The surface this nanobody covers is made of β-strands, an adjoining loop and one side of a helix, and it mixes aromatic and aliphatic side chains with several acidic ones. It belongs to a putative RNase H-like HicB family nuclease from Hyphomicrobiales, and the sequence used here may be a single domain of that protein.

Target sequence: MRAGPFMQLAVTVHHDAASGVWYVHDSELPGLHAEAPTLDALVAIIEDVAPDLIETNLPRGADGAVPSPELRVQHVVRAKPARAA

Starting nanobody: QVQLVESGGGLVQPGGSLRLSCAASGFTDGYGMSNWVRQPPGKGLEWVSGILSKTRRTTYADSVEGRFTIIRDNDKKMVYLQMTSLKTEDTAVYYCAREAYYSAGAFTGKFEVEGQGTQVTVSS

This is the structural model for those sequences.
């Protein structure tokens, strides 16, 4: 949890093997749901829609100001199983 | 040309159930999200639920989570909203809407409603 004028919100993205697309698995920015054929396309969508979601879904500051968070887009992967000895 | 036709609304008592349907004549199989939005009497549009086209992940507004289920049937080119445990505050005209890549607990003005909607009235 950060104190100060900037906050960072995590946006976890996954690649879905069955559909072959990238998608937002979990987001600290509420209301962020998206899928795209590539990670670059997904990030572009996130950047495009985030301002509206920030304004609508995040609490305002003490003076009514819209917050200005950074978005940390992160990818979670599973390590391959260890090779048999 | 995509046309969205909503049906399945009606008058129910609190605690009742309804299943809404959305037929899309030009059902797209592209990326994005199929959504249900609603307009309570005298209020603006409110996002209810969405389902991603490719991954089939579902999302719900807090006010309906656990009571409503969104379903997408690609074979029949239908999207449904199964509603249970209905409350008087669920009274609204319900629309299915063209996809946005995001949804909010509040309407952001980016949803495009193209149908006439279907009225749901929850009253004693």
């Amino acid at each position: 949890m950060r104190a100060g004028p900037f906050m960072q919100l995590a946006v976890t993205v996954h690649h879905d093997a069955a559909s072959g697309v990238w998608y937002v698995h979990d987001s600290e920015l509420p209301g962020l749901h998206a899928e795209a054929p590539t990670l670059d396309a997904l990030v572009a969508i996130i950047e495009d829609v985030a301002p509206d979601l920030i304004e609508t879904n995040l609490p305002r500051g003490a003076d009514g100001a819209v917050p200005s968070p950074e978005l940390r887009v992160q990818h979670v992967v599973r390590a391959k199983p260890a090779r048999a000895a | 040309q995509v046309q969205l036709v909503e049906s399945g609304g009606g008058l129910v008592q609190p605690g009742g159930s309804l299943r809404l349907s959305c037929a899309a004549s030009g059902f797209t199989d592209g990326y994005g999200m199929s959504n249900w939005v609603r307009q309570p009497p005298g209020k603006g549009l409110e996002w209810v639920s969405g389902i991603l086209s490719k991954t089939r992940r579902t999302t719900y507004a807090d006010s309906v989570e656990g009571r409503f289920t969104i379903i997408r049937d690609n074979d029949k080119k239908m999207v449904y909203l199964q509603m249970t445990s209905l409350k008087t505050e669920d009274t609204a005209v319900y629309y299915c809407a063209r996809e946005a890549y995001y949804s909010a607990g509040a309407f952001t003005g980016k949803f495009e409603v193209e149908g006439q909607g279907t009225q749901v009235t929850v009253s004693s």

The structures and binding outcomes are all computed predictions, with no affinity measurements behind them. Residues are numbered sequentially along each chain, without an antibody numbering scheme.

In the starting model, the nanobody's CDR2 lies against the strands, around target Y23 and E35, with Y31 of CDR1 alongside. Binder M33 and T59 meet target H33 in the loop. CDR3 reaches the helix, where binder Y102 rests on target V49 and binder K110 forms a salt bridge with target D52.

## Y102V

Y102V replaces the CDR3 tyrosine that rests on target V49. Predicted binding is about the same, and the starting design is kept. The valine only grazes target H33 and no longer lies on V49, which suggests that the ring's contact with the helix contributes little in this design.

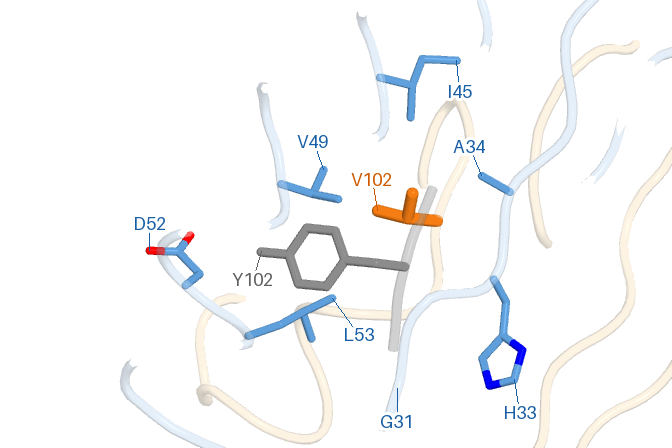
Y102V, with the old side chain in gray, the new one in orange and target residues, including H33, I45 and V49, in blue. Here and below, any dashes link polar atoms that lie close in one sampled model; the text follows the consensus of the predictions, so the two can differ.

## R56G

Binder R56 sits in CDR2 without any lasting contact with the target, and R56G removes its side chain. The mutant is expected to bind about as well as the starting design and is not carried forward. Glycine makes no steady contact either, so the arginine's charge and bulk both seem dispensable.

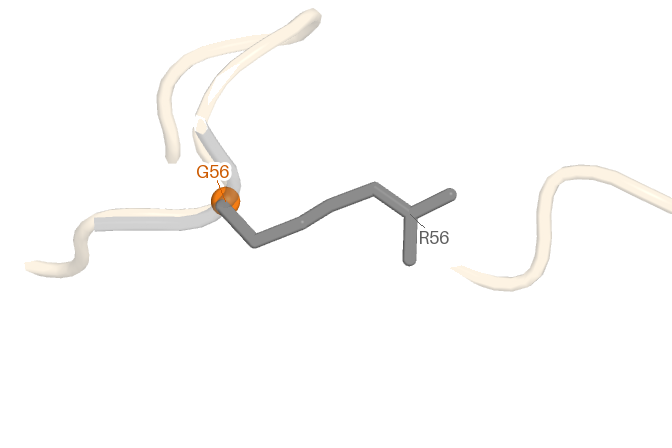
R56G, with no target residue near enough to be drawn.

## S103A

S103A takes the hydroxyl off a CDR3 serine that brushes target G31, L32, H33 and L53. This leaves predicted binding essentially unchanged, and the serine stays. Alanine retains only a light touch on target H33, so the serine's other glancing contacts probably count for little.

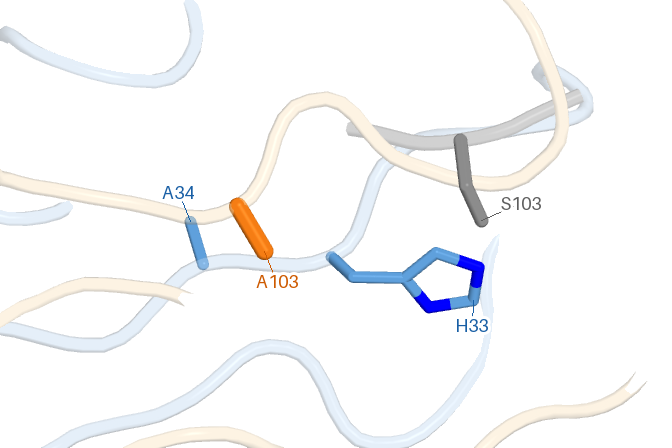
S103A beside target H33 and A34, with the old binder laid onto the new pose.

## R57I

In CDR2, R57 lies across target Y23 and H25 and hydrogen-bonds to the backbone of H25. With R57I, predicted binding stays about level, and the starting design remains the best design so far. Isoleucine keeps the contact with target Y23 and gives up H25. Nonpolar contact with the tyrosine ring may be enough at this position.

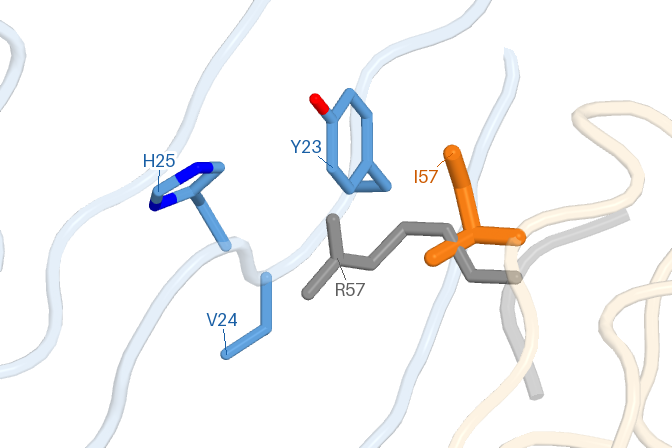
R57I next to target Y23, V24 and H25.

## L52F

L52F puts an aromatic ring in place of the CDR2 leucine that sits against target A34 and E35. Predicted binding is weaker, so the leucine is retained. The mutant cannot be placed on the target with confidence, which leaves no contacts to interpret. One possibility is that the rigid ring is too bulky for the space beside the strand.

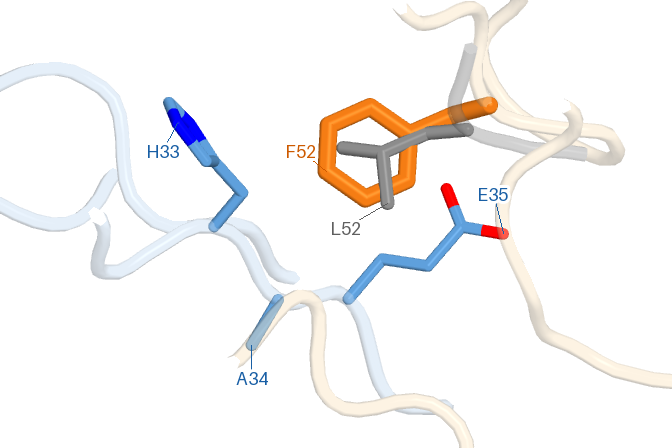
L52F with target H33, A34 and E35.

## L52M

The same leucine, against target A34 and E35, becomes methionine in L52M. The mutant is expected to be a comparable binder to the starting design, which stays in place. Methionine preserves the leucine's contacts and also reaches target H33. Its flexible chain can presumably adapt to the space, though the extra reach brings no evident benefit.

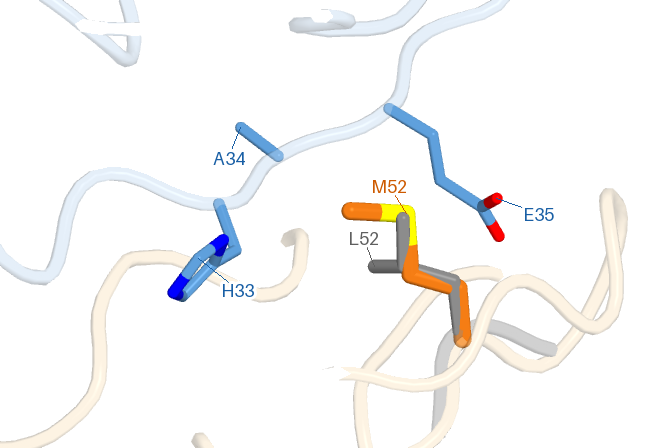
L52M beside target H33, A34 and E35.

## R57N

R57N puts a short amide where the binder's arginine spans target Y23 and H25. This mutant is expected to be a weaker binder and is set aside. Its position on the target is too uncertain for contacts to be read. Since isoleucine is tolerated here, loss of charge alone is an unlikely cause; asparagine may lack the nonpolar surface that both arginine and isoleucine offer to target Y23.

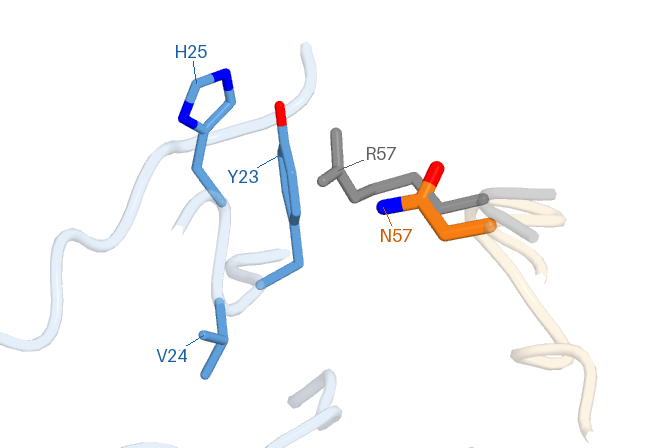
R57N with target Y23, V24 and H25.

## A104L

A104L enlarges a CDR3 alanine that is in glancing contact with target G31 and L53. There is no appreciable change in predicted binding, and the alanine is kept. Despite its size, leucine finds no steady partner on the target, so its added hydrophobic surface probably goes unused.

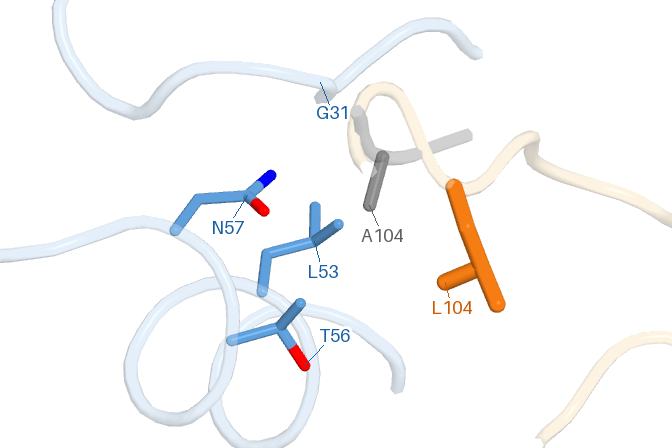
A104L with target G31, L53, T56 and N57.

## T59D

Binder T59, just past CDR2, leans on target H33, and T59D gives it a carboxylate. Predicted binding is much as before, so the substitution is not adopted. Aspartate stays against the histidine and adds a hydrogen bond to it. The cost of taking water away from a charged group may offset what that bond provides.

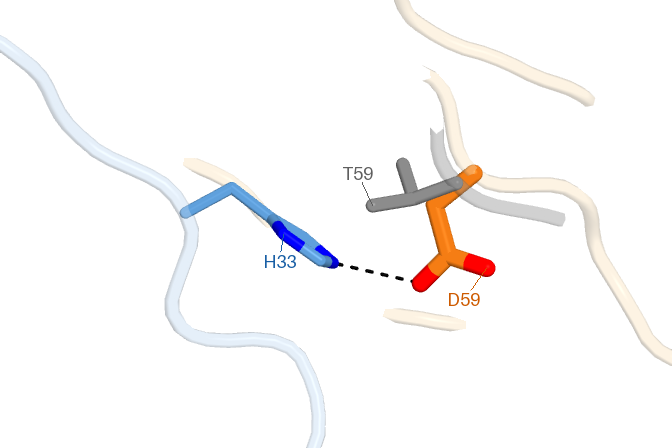
T59D beside target H33.

## L52I

L52I exchanges the binder leucine on target A34 and E35 for its β-branched isomer. Predicted binding is far weaker, and the starting design stands. The model offers no reliable arrangement of the complex, so any explanation is tentative. Leucine and isoleucine are the same size, which points to shape: a branch next to the backbone, absent from leucine and methionine, may crowd this part of CDR2.

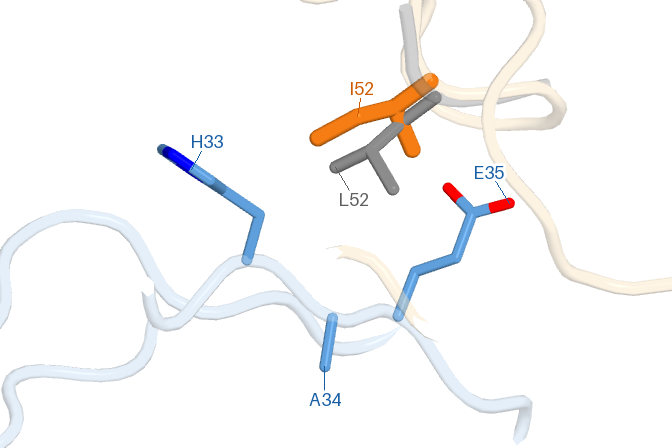
L52I with target H33, A34 and E35.

## T55I

T55I alters a CDR2 threonine that contacts target D16 and Y23 and hydrogen-bonds to target E35 through both its backbone and its hydroxyl. The mutant is expected to be a stronger binder and becomes the best design so far. Isoleucine loses the side-chain hydrogen bond but keeps the backbone one, along with the contacts to target D16 and Y23. A larger nonpolar surface against the tyrosine probably more than repays the loss.

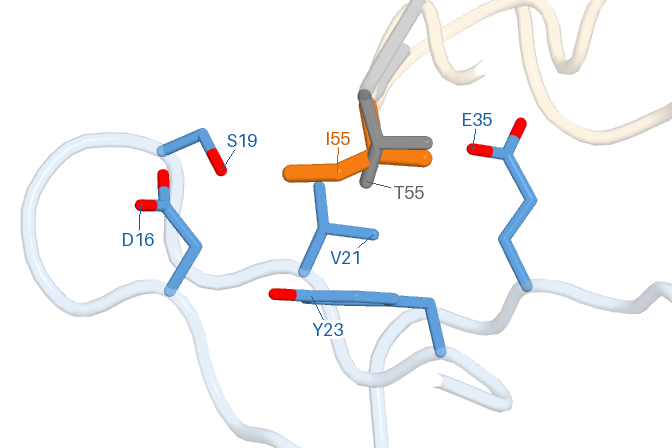
T55I among target D16, S19, V21, Y23 and E35.

## T59L

With I55 in place, T59L substitutes leucine for the binder threonine on target H33. Predicted binding comes out weaker, and the threonine stays. Leucine still touches the histidine, and binder R57 gains a hydrogen bond to the backbone of target V24, so the contacts do not explain the decline. Given that aspartate is tolerated in the starting design, the site may prefer a small polar residue.

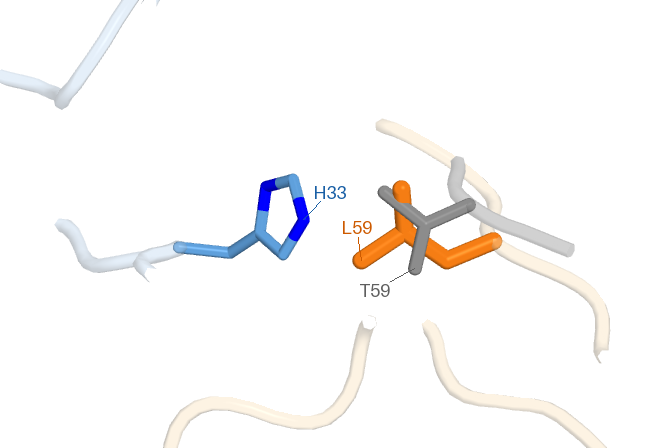
T59L next to target H33.

## Y101K

In CDR3, Y101 lies against I45 of the target helix, and Y101K trades its ring for a flexible, positively charged chain. Predicted binding is stronger, making T55I+Y101K the best design so far. The lysine only skims target A34, E35 and I45, so direct contacts do not account for the gain. Its charge may suit the acidic surface around target E35, or losing the ring may let CDR3 settle better.

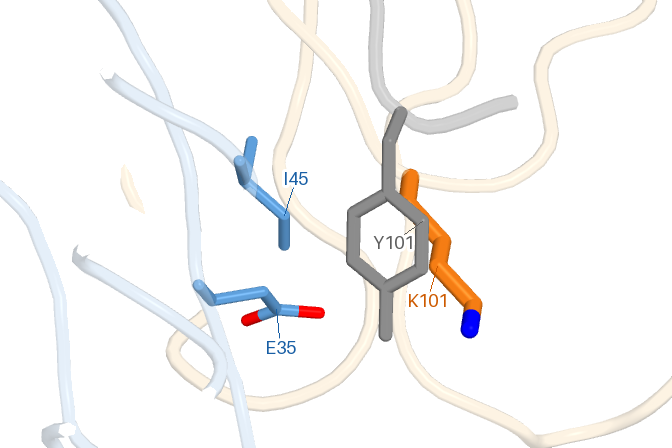
Y101K with target E35 and I45.

## L52M with I55 and K101

L52M is now made in the T55I+Y101K design, where the leucine still sits on target A34 and E35. In this setting the mutant is expected to be a weaker binder, and it is dropped. Methionine again reaches target H33, but CDR3 contacts change too: binder F107 comes against target G31, while binder G105 loses its backbone-to-backbone hydrogen bond with that residue. Whether methionine is tolerated therefore seems to depend on how CDR3 is seated.

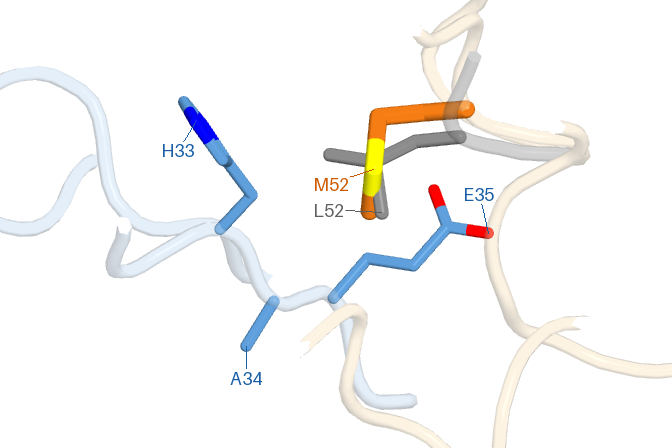
L52M near target H33, A34 and E35.

## G32A

G32A adds a methyl group to a CDR1 glycine whose backbone hydrogen-bonds to target E35. The result is weaker predicted binding, so the glycine is kept. Alanine loses that bond and merely brushes the glutamate. Binder S53 gains a hydrogen bond to target E35, but binder G105 loses its bond to target G31. There may be too little room for a side chain where the backbone approaches the carboxylate.

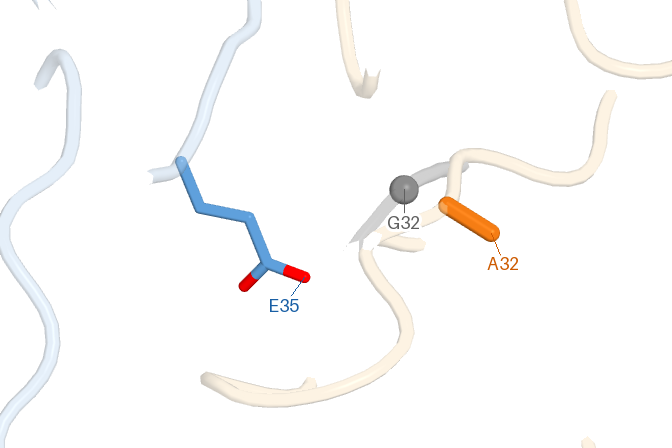
G32A beside target E35.

## I55T

I55T restores the original threonine, with K101 still present, in place of the binder isoleucine on target D16 and Y23. Predicted binding is far weaker, and I55 stays. Threonine keeps the local contacts and regains its side-chain bond to target E35. Elsewhere, however, binder G32 loses its bond to target E35, binder G105 loses its bond to target G31, and binder Y102 leaves target V49. Isoleucine is thus favored with either residue at binder position 101, and it may help seat the whole interface.

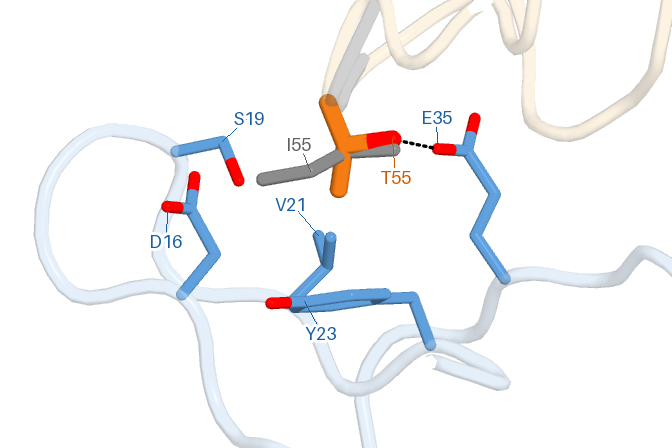
I55T among target D16, S19, V21, Y23 and E35.

## K54F

K54 of CDR2 lies along target V21 and E35, with its backbone hydrogen-bonded to the glutamate, and K54F makes it aromatic. The mutant is expected to be a weaker binder than the best design so far, which is retained. Phenylalanine preserves those contacts, and binder A104 now meets target V49, so no lost contact explains the result. Removing a positive charge beside target E35 is a plausible cause.

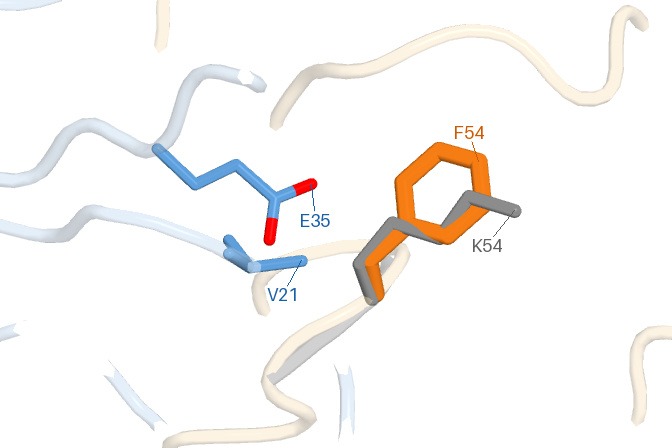
K54F with target V21 and E35.

## Y31W

Y31W enlarges the CDR1 tyrosine that covers target V21, E35, A36 and P37. Predicted binding is weaker with tryptophan, and the tyrosine is kept. The new ring touches the same target residues, but the backbone bond between binder G105 and target G31 disappears. The larger ring may shift the nanobody enough to loosen CDR3.

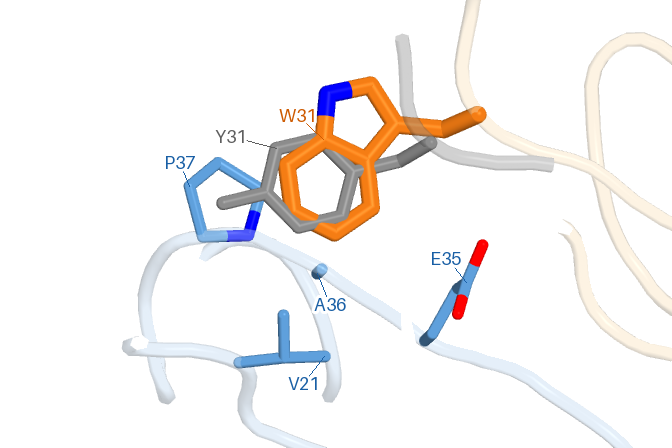
Y31W against target V21, E35, A36 and P37.

## What this target wants from a binder

The best design overall is T55I+Y101K. Its predicted binding is far stronger than that of the starting nanobody, although the modelled interface carries only moderate confidence.

Final nanobody: QVQLVESGGGLVQPGGSLRLSCAASGFTDGYGMSNWVRQPPGKGLEWVSGILSKIRRTTYADSVEGRFTIIRDNDKKMVYLQMTSLKTEDTAVYYCAREAKYSAGAFTGKFEVEGQGTQVTVSS

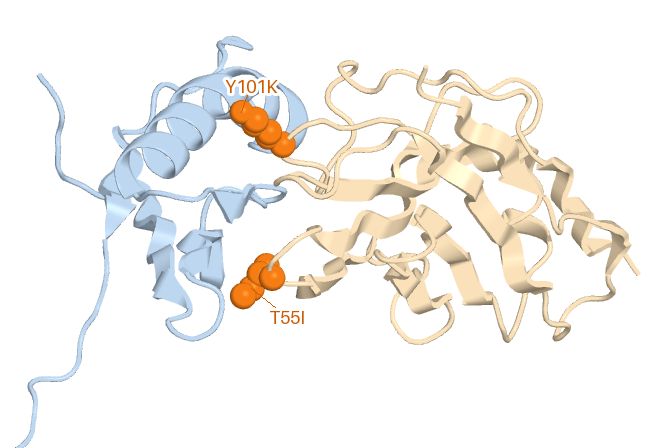
The whole final complex, with the target in pale blue, the binder in pale orange and the side chains changed by T55I+Y101K as orange spheres.

The predictions favor an interface built around target E35, which takes hydrogen bonds from the backbone of binder G32, S53, K54 and I55. Around it, binder Y31 and L52 cover the strand surface, binder I55 and R57 meet target Y23, and binder M33 and T59 meet target H33. In CDR3, S103 and G105 pair backbone to backbone with target H33 and G31, respectively. Binder Y102, T108 and K110 lie on the helix, the last in a salt bridge with target D52. Several of these binder residues, including M33 and K110, are never varied, so their roles rest on the modelled contacts alone.

Among binder side chains, the predictions favor isoleucine over threonine at 55, leucine at 52, glycine at 32 and tyrosine over tryptophan at 31. They prefer lysine to the aromatic residues compared with it at 54 and 101, both near target E35. Position 57 appears to need enough nonpolar surface to cover target Y23, and position 59 something small and polar. The substitutions at 56, 102, 103 and 104 make little difference in the starting design.

The predictions argue against β-branching or a ring at binder position 52, asparagine at 57, leucine at 59 and extra bulk at 31 or 32. They also suggest protecting the bond from binder G105 to target G31, which is missing in several mutants with weaker predicted binding. An added contact or side-chain hydrogen bond is a poor guide on this surface, where the predictions seem to reward side chains that fit while leaving the backbone hydrogen bonds intact.